Nanobody mutations against a periplasmic heavy metal sensor

The target, a periplasmic heavy metal sensor from Chlorobiales: MKRIIFFSWLCLIAALPVQAQERTREGLDWTIQQLSARLKLTPEQEKKIEAIIYDTQEALKKDRESAEGNRWALMRAWRERIQEMDAKIESELQDEQKALYEELKKERRERMMQRIRERRGE

The starting nanobody (VHH): EVQLQASGGGLVQAGGSLRLSCAASGRSSSPYIIAWFRQAPGKEREFVTAILVRTGGTSYTDSVKGRFTISRDNAKNTVYLEMNSLKPEDTAVYYCATDNLFLWFWPGDPEDYNYWGQGTQVTVSS

Modelled complex:
């Protein structure tokens, strides 16, 4: 019966470790504060973007575990997840906010390129 | 290419204060973010605080808010952690770290940082 399945699912969620739930909340709070300050988000936008970021962070954690220290696989997964996240975030933004978001994306790309150069010894 | 040197640890009584320093050296460009982590015996490293060097944005874990203050001296390329009202629960090895790919994401995951300083021991006696 559908109600029995629903109760079982809720019990499993409620059993999540308290420490893991606190760490996830801290990560969401920091990221939303930085984005809201940079993009001038409305409260409604903050709530929608928070969900997008939560899903991205959870996906990246699973990718890191699956990569088992393979740095190339991790960088590829990171790029794909971030591109998906960017598209979802941009769909919630107004044109002026999208321009501000492009500045953040540029900073992220410059940091990635600097990291690649340092590993090459350039 | 970045080397981090954490210093300033020691033994203090509960309620006391310490100032930790994290000095960056090497041929690298200026870091965007510097974070402090700590690790108590038998526990995983946990986030304490971070500073976005260029904007001044800071984050603190809840257990240290109001007691710890992070700051930077650009002229000395050094980050400071002022620790006040210390508790026995603050006893740990403190590490500073930099080079986080997720510049504006939550800074509290130690696996996101490439460069780490040697730790400095802080012991708070009851």
């Amino acid at each position: 019966m559908k109600r029995i399945i629903f109760f079982s699912w809720l019990c499993l969620i409620a059993a999540l470790p308290v420490q893991a739930q606190e760490r996830t909340r801290e990560g969401l709070d920091w990221t939303i504060q930085q984005l809201s300050a940079r993009l001038k988000l409305t409260p409604e936008q903050e709530k929608k973007i928070e969900a997008i970021i939560y899903d991205t962070q959870e996906a990246l954690k699973k990718d890191r575990e699956s990569a088992e220290g393979n740095r190339w696989a991790l960088m590829r997964a990171w790029r794909e997840r971030i591109q998906e996240m960017d598209a979802k975030i941009e769909s919630e933004l107004q044109d002026e906010q999208k321009a501000l978001y492009e500045e953040l994306k540029k900073e992220r790309r410059e940091r990635m390129m600097q990291r690649i150069r340092e590993r090459r010894g350039e | 290419e970045v080397q981090l040197q954490a210093s300033g640890g020691g033994l203090v009584q509960a309620g006391g204060s310490l100032r930790l320093s994290c000095a960056a050296s090497g041929r690298s460009s200026s870091p965007y973010i510097i974070a402090w982590f700590r690790q108590a015996p038998g526990k995983e490293r946990e986030f304490v605080t971070a500073i976005l060097v260029r904007t001044g944005g800071t984050s603190y874990t809840d257990s240290v808010k109001g007691r710890f203050t992070i700051s930077r001296d650009n002229a000395k390329n050094t980050v400071y952690l002022e620790m006040n009202s210390l508790k026995p629960e603050d006893t740990a090895v403190y590490y500073c770290a930099t080079d986080n790919l997720f510049l504006w994401f939550w800074p509290g995951d130690p696996e996101d940082y490439n460069y780490w300083g040697q730790g400095t021991q802080v012991t708070v006696s009851s």

The site is mostly helical. It combines hydrophobic target residues, including W30, L35, I53, L60, W78, I82 and M85, with charged ones such as E26, R64, R111, R115 and E118. All structures and binding effects here are computed, and none has been measured. Numbering runs sequentially along each chain and follows no antibody scheme. Every mutation is in the binder, and each mutant is compared with the reference, the best design so far. The first reference is the starting nanobody, which has no reliable modelled position on the target.

What happens with S59->G in CDR2 and N114->R in CDR3?

Prediction: Computed binding goes up, and this mutant becomes the reference. Binder R114 forms a salt bridge with target E122 and rests against target R119 despite their like charges. Binder G59 only grazes target W30, Q33 and Q34. The salt bridge may help, but neither mutation is tested alone.

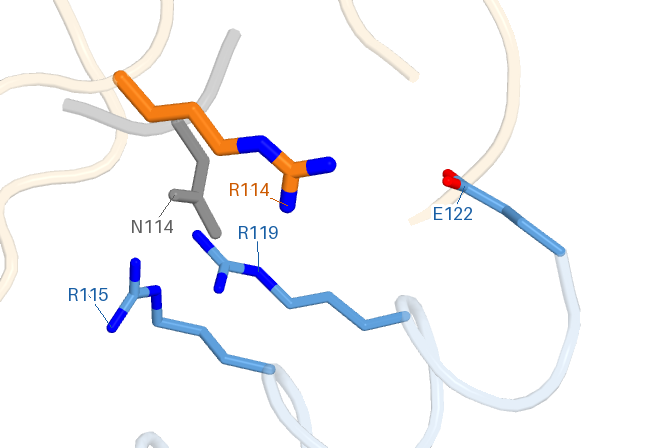
N114->R near target R115, R119 and E122, with the old side chain gray, the new one orange and target residues blue. Throughout, dashed lines are the polar contacts of just the one model drawn; some don't hold up in repeat predictions, and the text doesn't count them.

How does W104->F in CDR3 fare?

Prediction: This mutant is expected to be a weaker binder and is dropped. In the reference, binder W104 lies against target W30, T31, Q34, L35 and L104. The smaller ring may cover that patch less well in this setting, though the mutant's placement is too uncertain to tell.

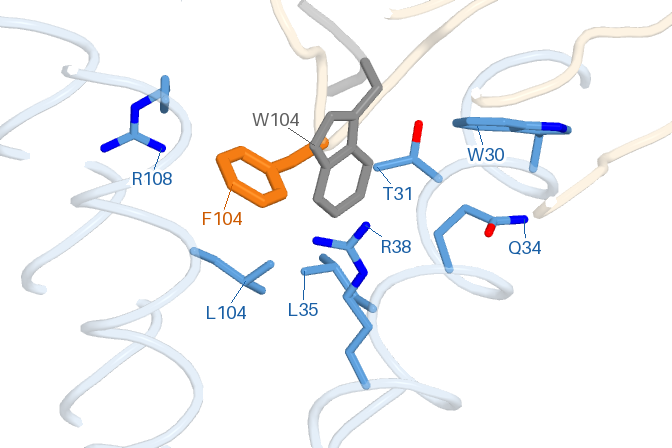
W104->F among target W30, T31, Q34, L35 and L104.

What does F102->P do to CDR3?

Prediction: Predicted binding is greatly reduced, so the reference stands. Binder F102 sits against target L60 and W78, whereas the mutant has no dependable binding geometry. Proline removes a broad hydrophobic surface and restricts the backbone, and either could explain the loss.

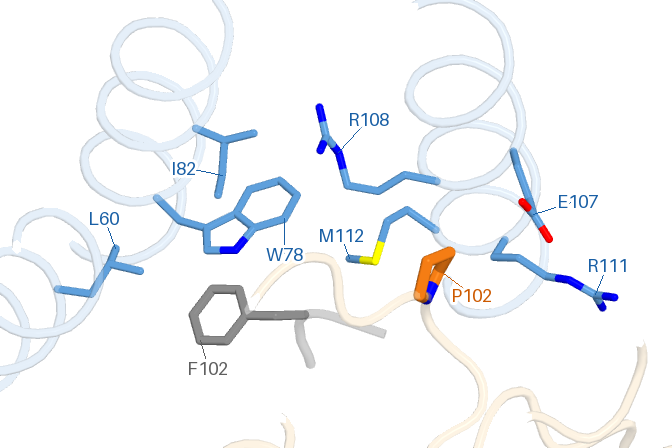
F102->P with target L60, W78 and I82.

What about L103->F together with P107->S, both in CDR3?

Prediction: The pair is predicted to be very harmful and is discarded. Binder L103 normally touches target R108, R111 and M112, while binder P107 meets target G27 and W30. No clear complex emerges afterward. Crowding by the larger ring or a looser loop without proline could be responsible.

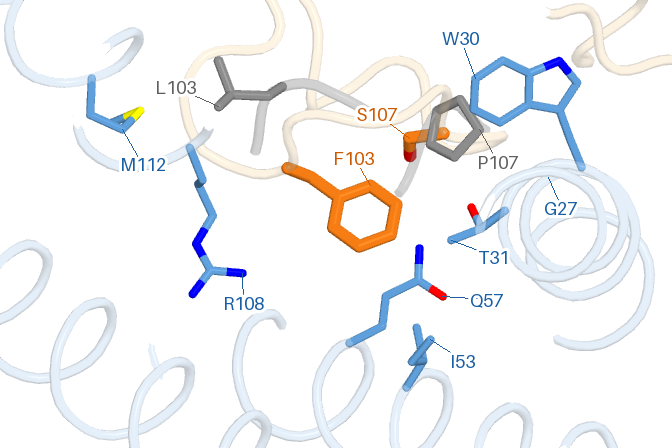
L103->F and P107->S with target G27, W30, R108 and M112.

What follows from R54->F and G59->S in CDR2?

Prediction: Computed binding goes down sharply, and neither mutation is kept. Binder R54 lies near the like charge of target R111, and binder G59 skims target W30, Q33 and Q34. Removing a repulsion might seem useful, yet the mutant cannot be placed reliably. These contacts do not explain the loss.

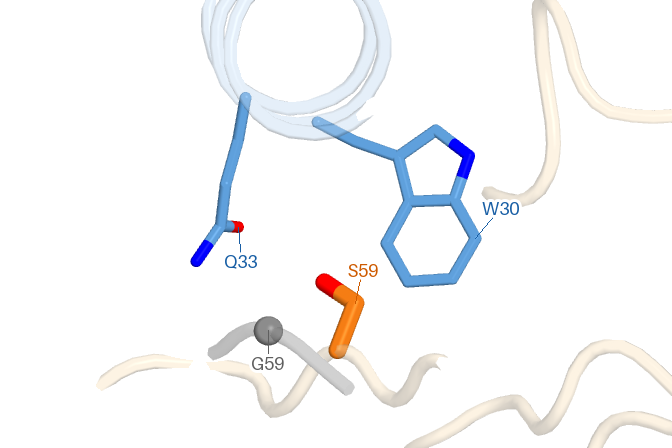
G59->S beside target W30 and Q33.

How do G57->S in CDR2 and G108->R in CDR3 compare with the reference?

Prediction: Predicted binding is improved, and both mutations carry forward. The two glycines hardly reach the target. Binder S57 now hydrogen-bonds to target W30 and Q34, while binder R108 lies on target E26 and G27 and forms a salt bridge with E26. Both side chains find polar partners, which plausibly helps. Elsewhere, the backbone of binder T58 gains a hydrogen bond to target W30, and binder framework residues E44 and F47 lose their contacts with target R23 and W30, respectively.

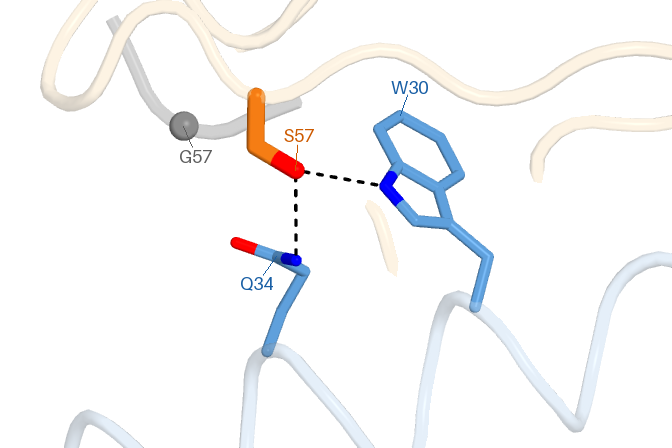
G57->S beside target W30 and Q34.

What is the effect of L52->W in CDR2?

Prediction: The predicted effect is strongly negative, so leucine stays. Binder L52 fits against target W30 and Q34, and with tryptophan the nanobody has no settled position. The indole is probably too bulky for this spot.

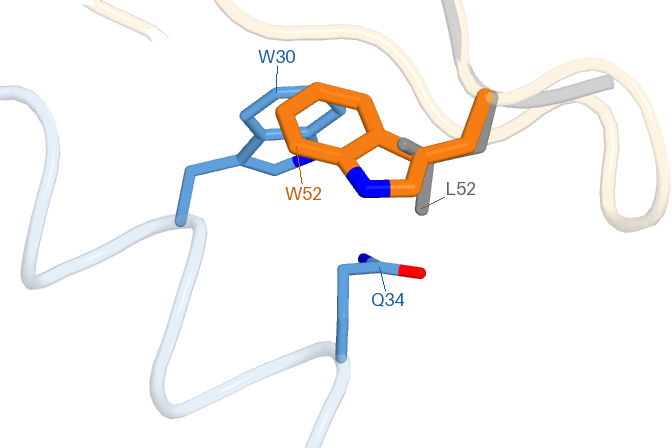
L52->W next to target W30 and Q34.

What if CDR3 takes W106->N and R108->F?

Prediction: A much weaker binder is expected, and the reference holds. Binder W106 contacts target I53, T56, Q57, L60, I82 and M85 and hydrogen-bonds to the I53 backbone. Asparagine seems too small and polar for that largely hydrophobic pocket, and phenylalanine cannot keep the salt bridge from binder R108 to target E26. Either loss could underlie the poorly defined complex.

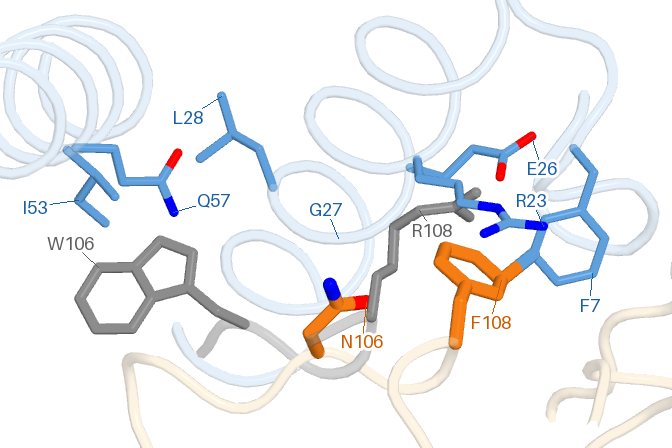
W106->N and R108->F with target E26, G27, I53 and Q57.

And if CDR3 takes W106->T and E111->N?

Prediction: Predicted binding is steeply reduced, and the pair is set aside. Threonine would fill little of the pocket that binder W106 occupies, and asparagine lacks the charge that pairs binder E111 with target R64. The mutant yields no trustworthy contacts, and the two effects cannot be separated.

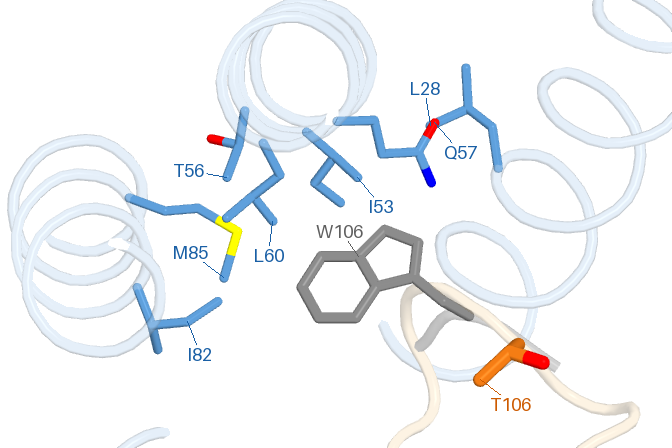
W106->T among target I53, T56, Q57, L60, I82 and M85.

Where do S57->G in CDR2 and R114->K in CDR3 lead?

Prediction: Computed binding goes down, so both are rejected. Binder G57 loses serine's hydrogen bonds to target W30 and Q34. In this reference, binder R114 lies along target R115 and forms a salt bridge with target E118, while K114 merely brushes target R119. Keeping the positive charge does not preserve that bridge here, though the missing serine may matter as much.

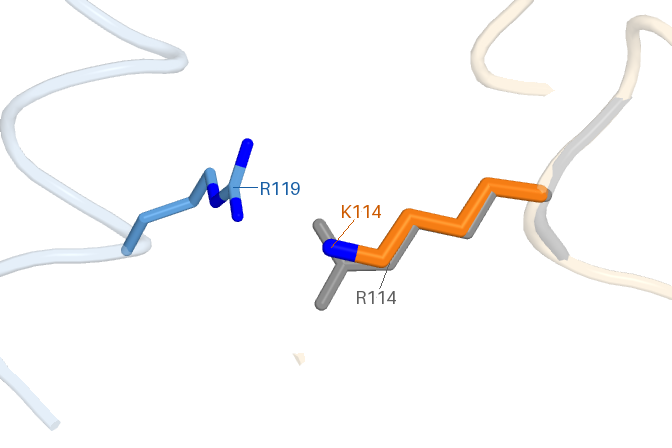
R114->K near target R119.

What comes of combining F102->S, W104->F, W106->P and R114->D in CDR3?

Prediction: The combination is predicted to be highly harmful and goes no further. It removes the binder's rings from beside target L60, W78 and I82, shrinks the ring by target L35, and substitutes an acid for the arginine paired with target E118. No convincing arrangement remains, plausibly because both hydrophobic contact and charge pairing suffer.

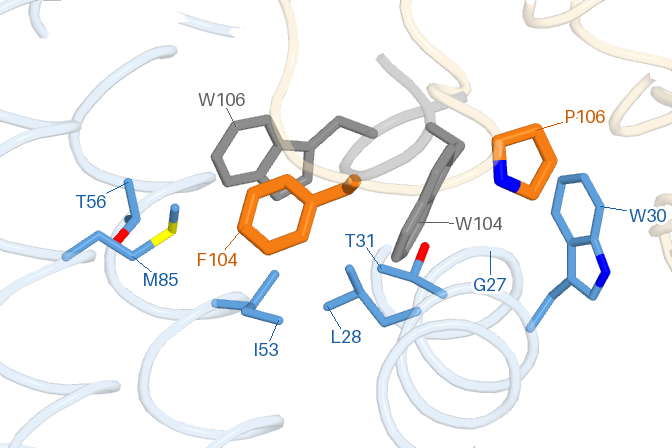
W104->F and W106->P with target W30, T31, I53, T56 and M85.

How does W104->F alone fare on the present reference?

Prediction: The predicted effect is positive, making this the new reference. Binder F104 keeps tryptophan's backbone hydrogen bond to target T31 and its packing against target T31, Q34, L35 and L104. Binder Y115 also gains a hydrogen bond to target E118.

The same mutation lowers computed binding on the earlier reference, which lacks binder S57 and R108. With those present, binder W104 no longer rests on target W30, so the smaller ring may have less to lose. A mutation's value can depend on the rest of the design.

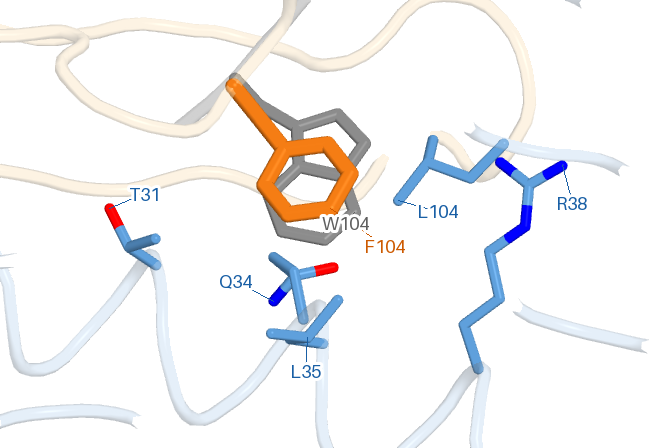
W104->F among target T31, Q34, L35, R38 and L104.

What do F102->M and P107->Y in CDR3 bring?

Prediction: This mutant is expected to be a stronger binder and replaces the reference. Binder M102 keeps contact with target W78 and I82 and trades target L60 for target R108, suggesting that a flexible hydrophobic chain can stand in for the ring. Binder Y107 retains proline's contact with target W30, adds packing against target G27 and hydrogen-bonds to its backbone. That extra anchor may help, although its share is unknown.

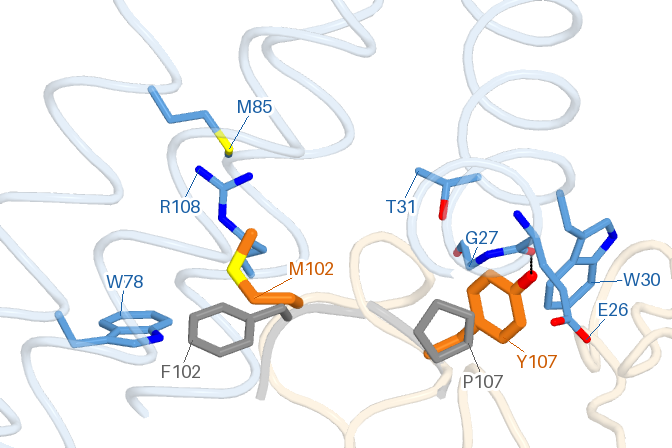
F102->M and P107->Y with target G27, W30, W78 and R108.

How does the design respond to T58->V in CDR2 and F105->N in CDR3?

Prediction: Computed binding goes far down, and neither is adopted. The backbone of binder T58 bonds to target W30, which valine could in principle also do. Binder F105 nestles among target L35, I53, M85 and Y101, an unpromising setting for asparagine. Losing that ring is the likelier cause, but the mutant has no well-defined complex to support this.

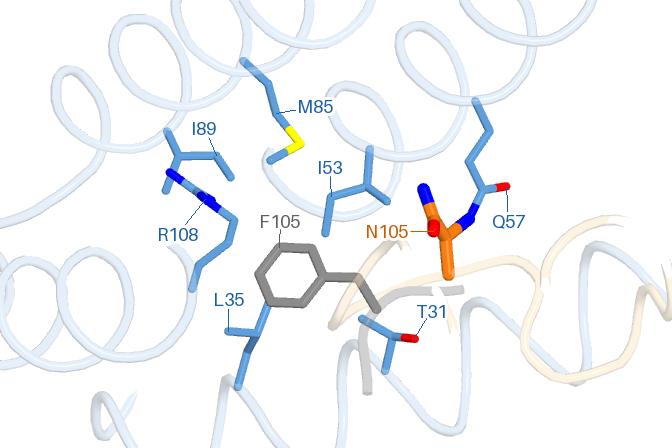
F105->N among target T31, L35, I53, M85 and I89.

What results from Y107->E and Y115->G in CDR3?

Prediction: Predicted binding is severely reduced, so both tyrosines stay. The mutations remove the side chains that hydrogen-bond to the target's G27 backbone and to target E118, and the nanobody's position becomes uncertain. Glutamate might also be repelled by nearby target E26.

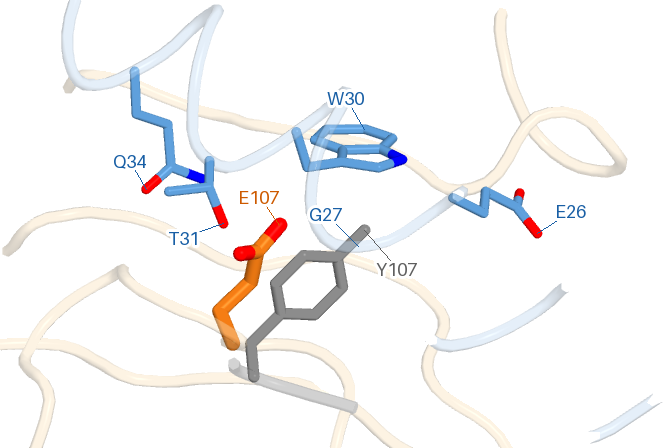
Y107->E near target E26, G27 and W30.

What happens when P31->D in CDR1 joins N100->G, L103->G and W106->F in CDR3?

Prediction: The set is predicted to be helpful, and all four are kept. Binder D31, like the proline it replaces, only grazes target R111. Binder G100 gains a backbone hydrogen bond to that arginine, where asparagine makes only light contact, and binder G103 gives up leucine's packing against target E107 and R108. Binder F106 touches less than tryptophan but still meets target Q57, L60 and I82.

Elsewhere, binder R54 and K65 gain salt bridges to target E107 and D29, while binder S30 and Y32 lose hydrogen bonds. The glycines may let the loop settle differently, but no single mutation can be credited.

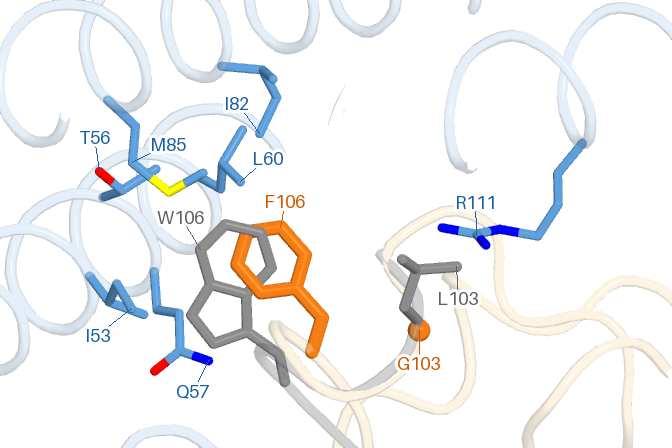
W106->F and L103->G with target Q57, L60, I82 and R111.

This mutant is the best design overall, with predicted binding far above that of the start: EVQLQASGGGLVQAGGSLRLSCAASGRSSSDYIIAWFRQAPGKEREFVTAILVRTGSTGYTDSVKGRFTISRDNAKNTVYLEMNSLKPEDTAVYYCATDGLMGFFFYRDPEDYRYWGQGTQVTVSS

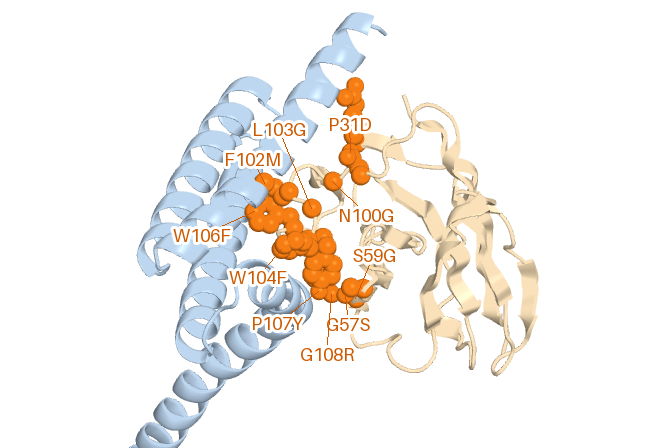
The whole final complex, with the target pale blue, the binder pale orange and side chains that differ from the start as orange spheres.

Against this target, the predictions favor a hydrophobic CDR3 core. Binder L101 and M102 lie by target W78, binder F104 and F105 by target L35 and L104, and an aromatic residue at binder position 106 by target L60 and I82. The better ring at binder position 104 depends on the surrounding design.

Around that core, they favor binder L52, the hydrogen-bonding S57 and Y107 near target W30, and matched charges: binder R114 with target E118, and binder D99 and D109 with target R115 and R64. Binder G59, G100, G103 and R108 also belong to the favored design, though each arrives with other mutations.

The predictions argue against proline at binder position 102 and tryptophan at 52. Less certainly, since the evidence comes from combined mutations, they also disfavor small polar residues at binder positions 102, 105 and 106, and acids at 107 and 114.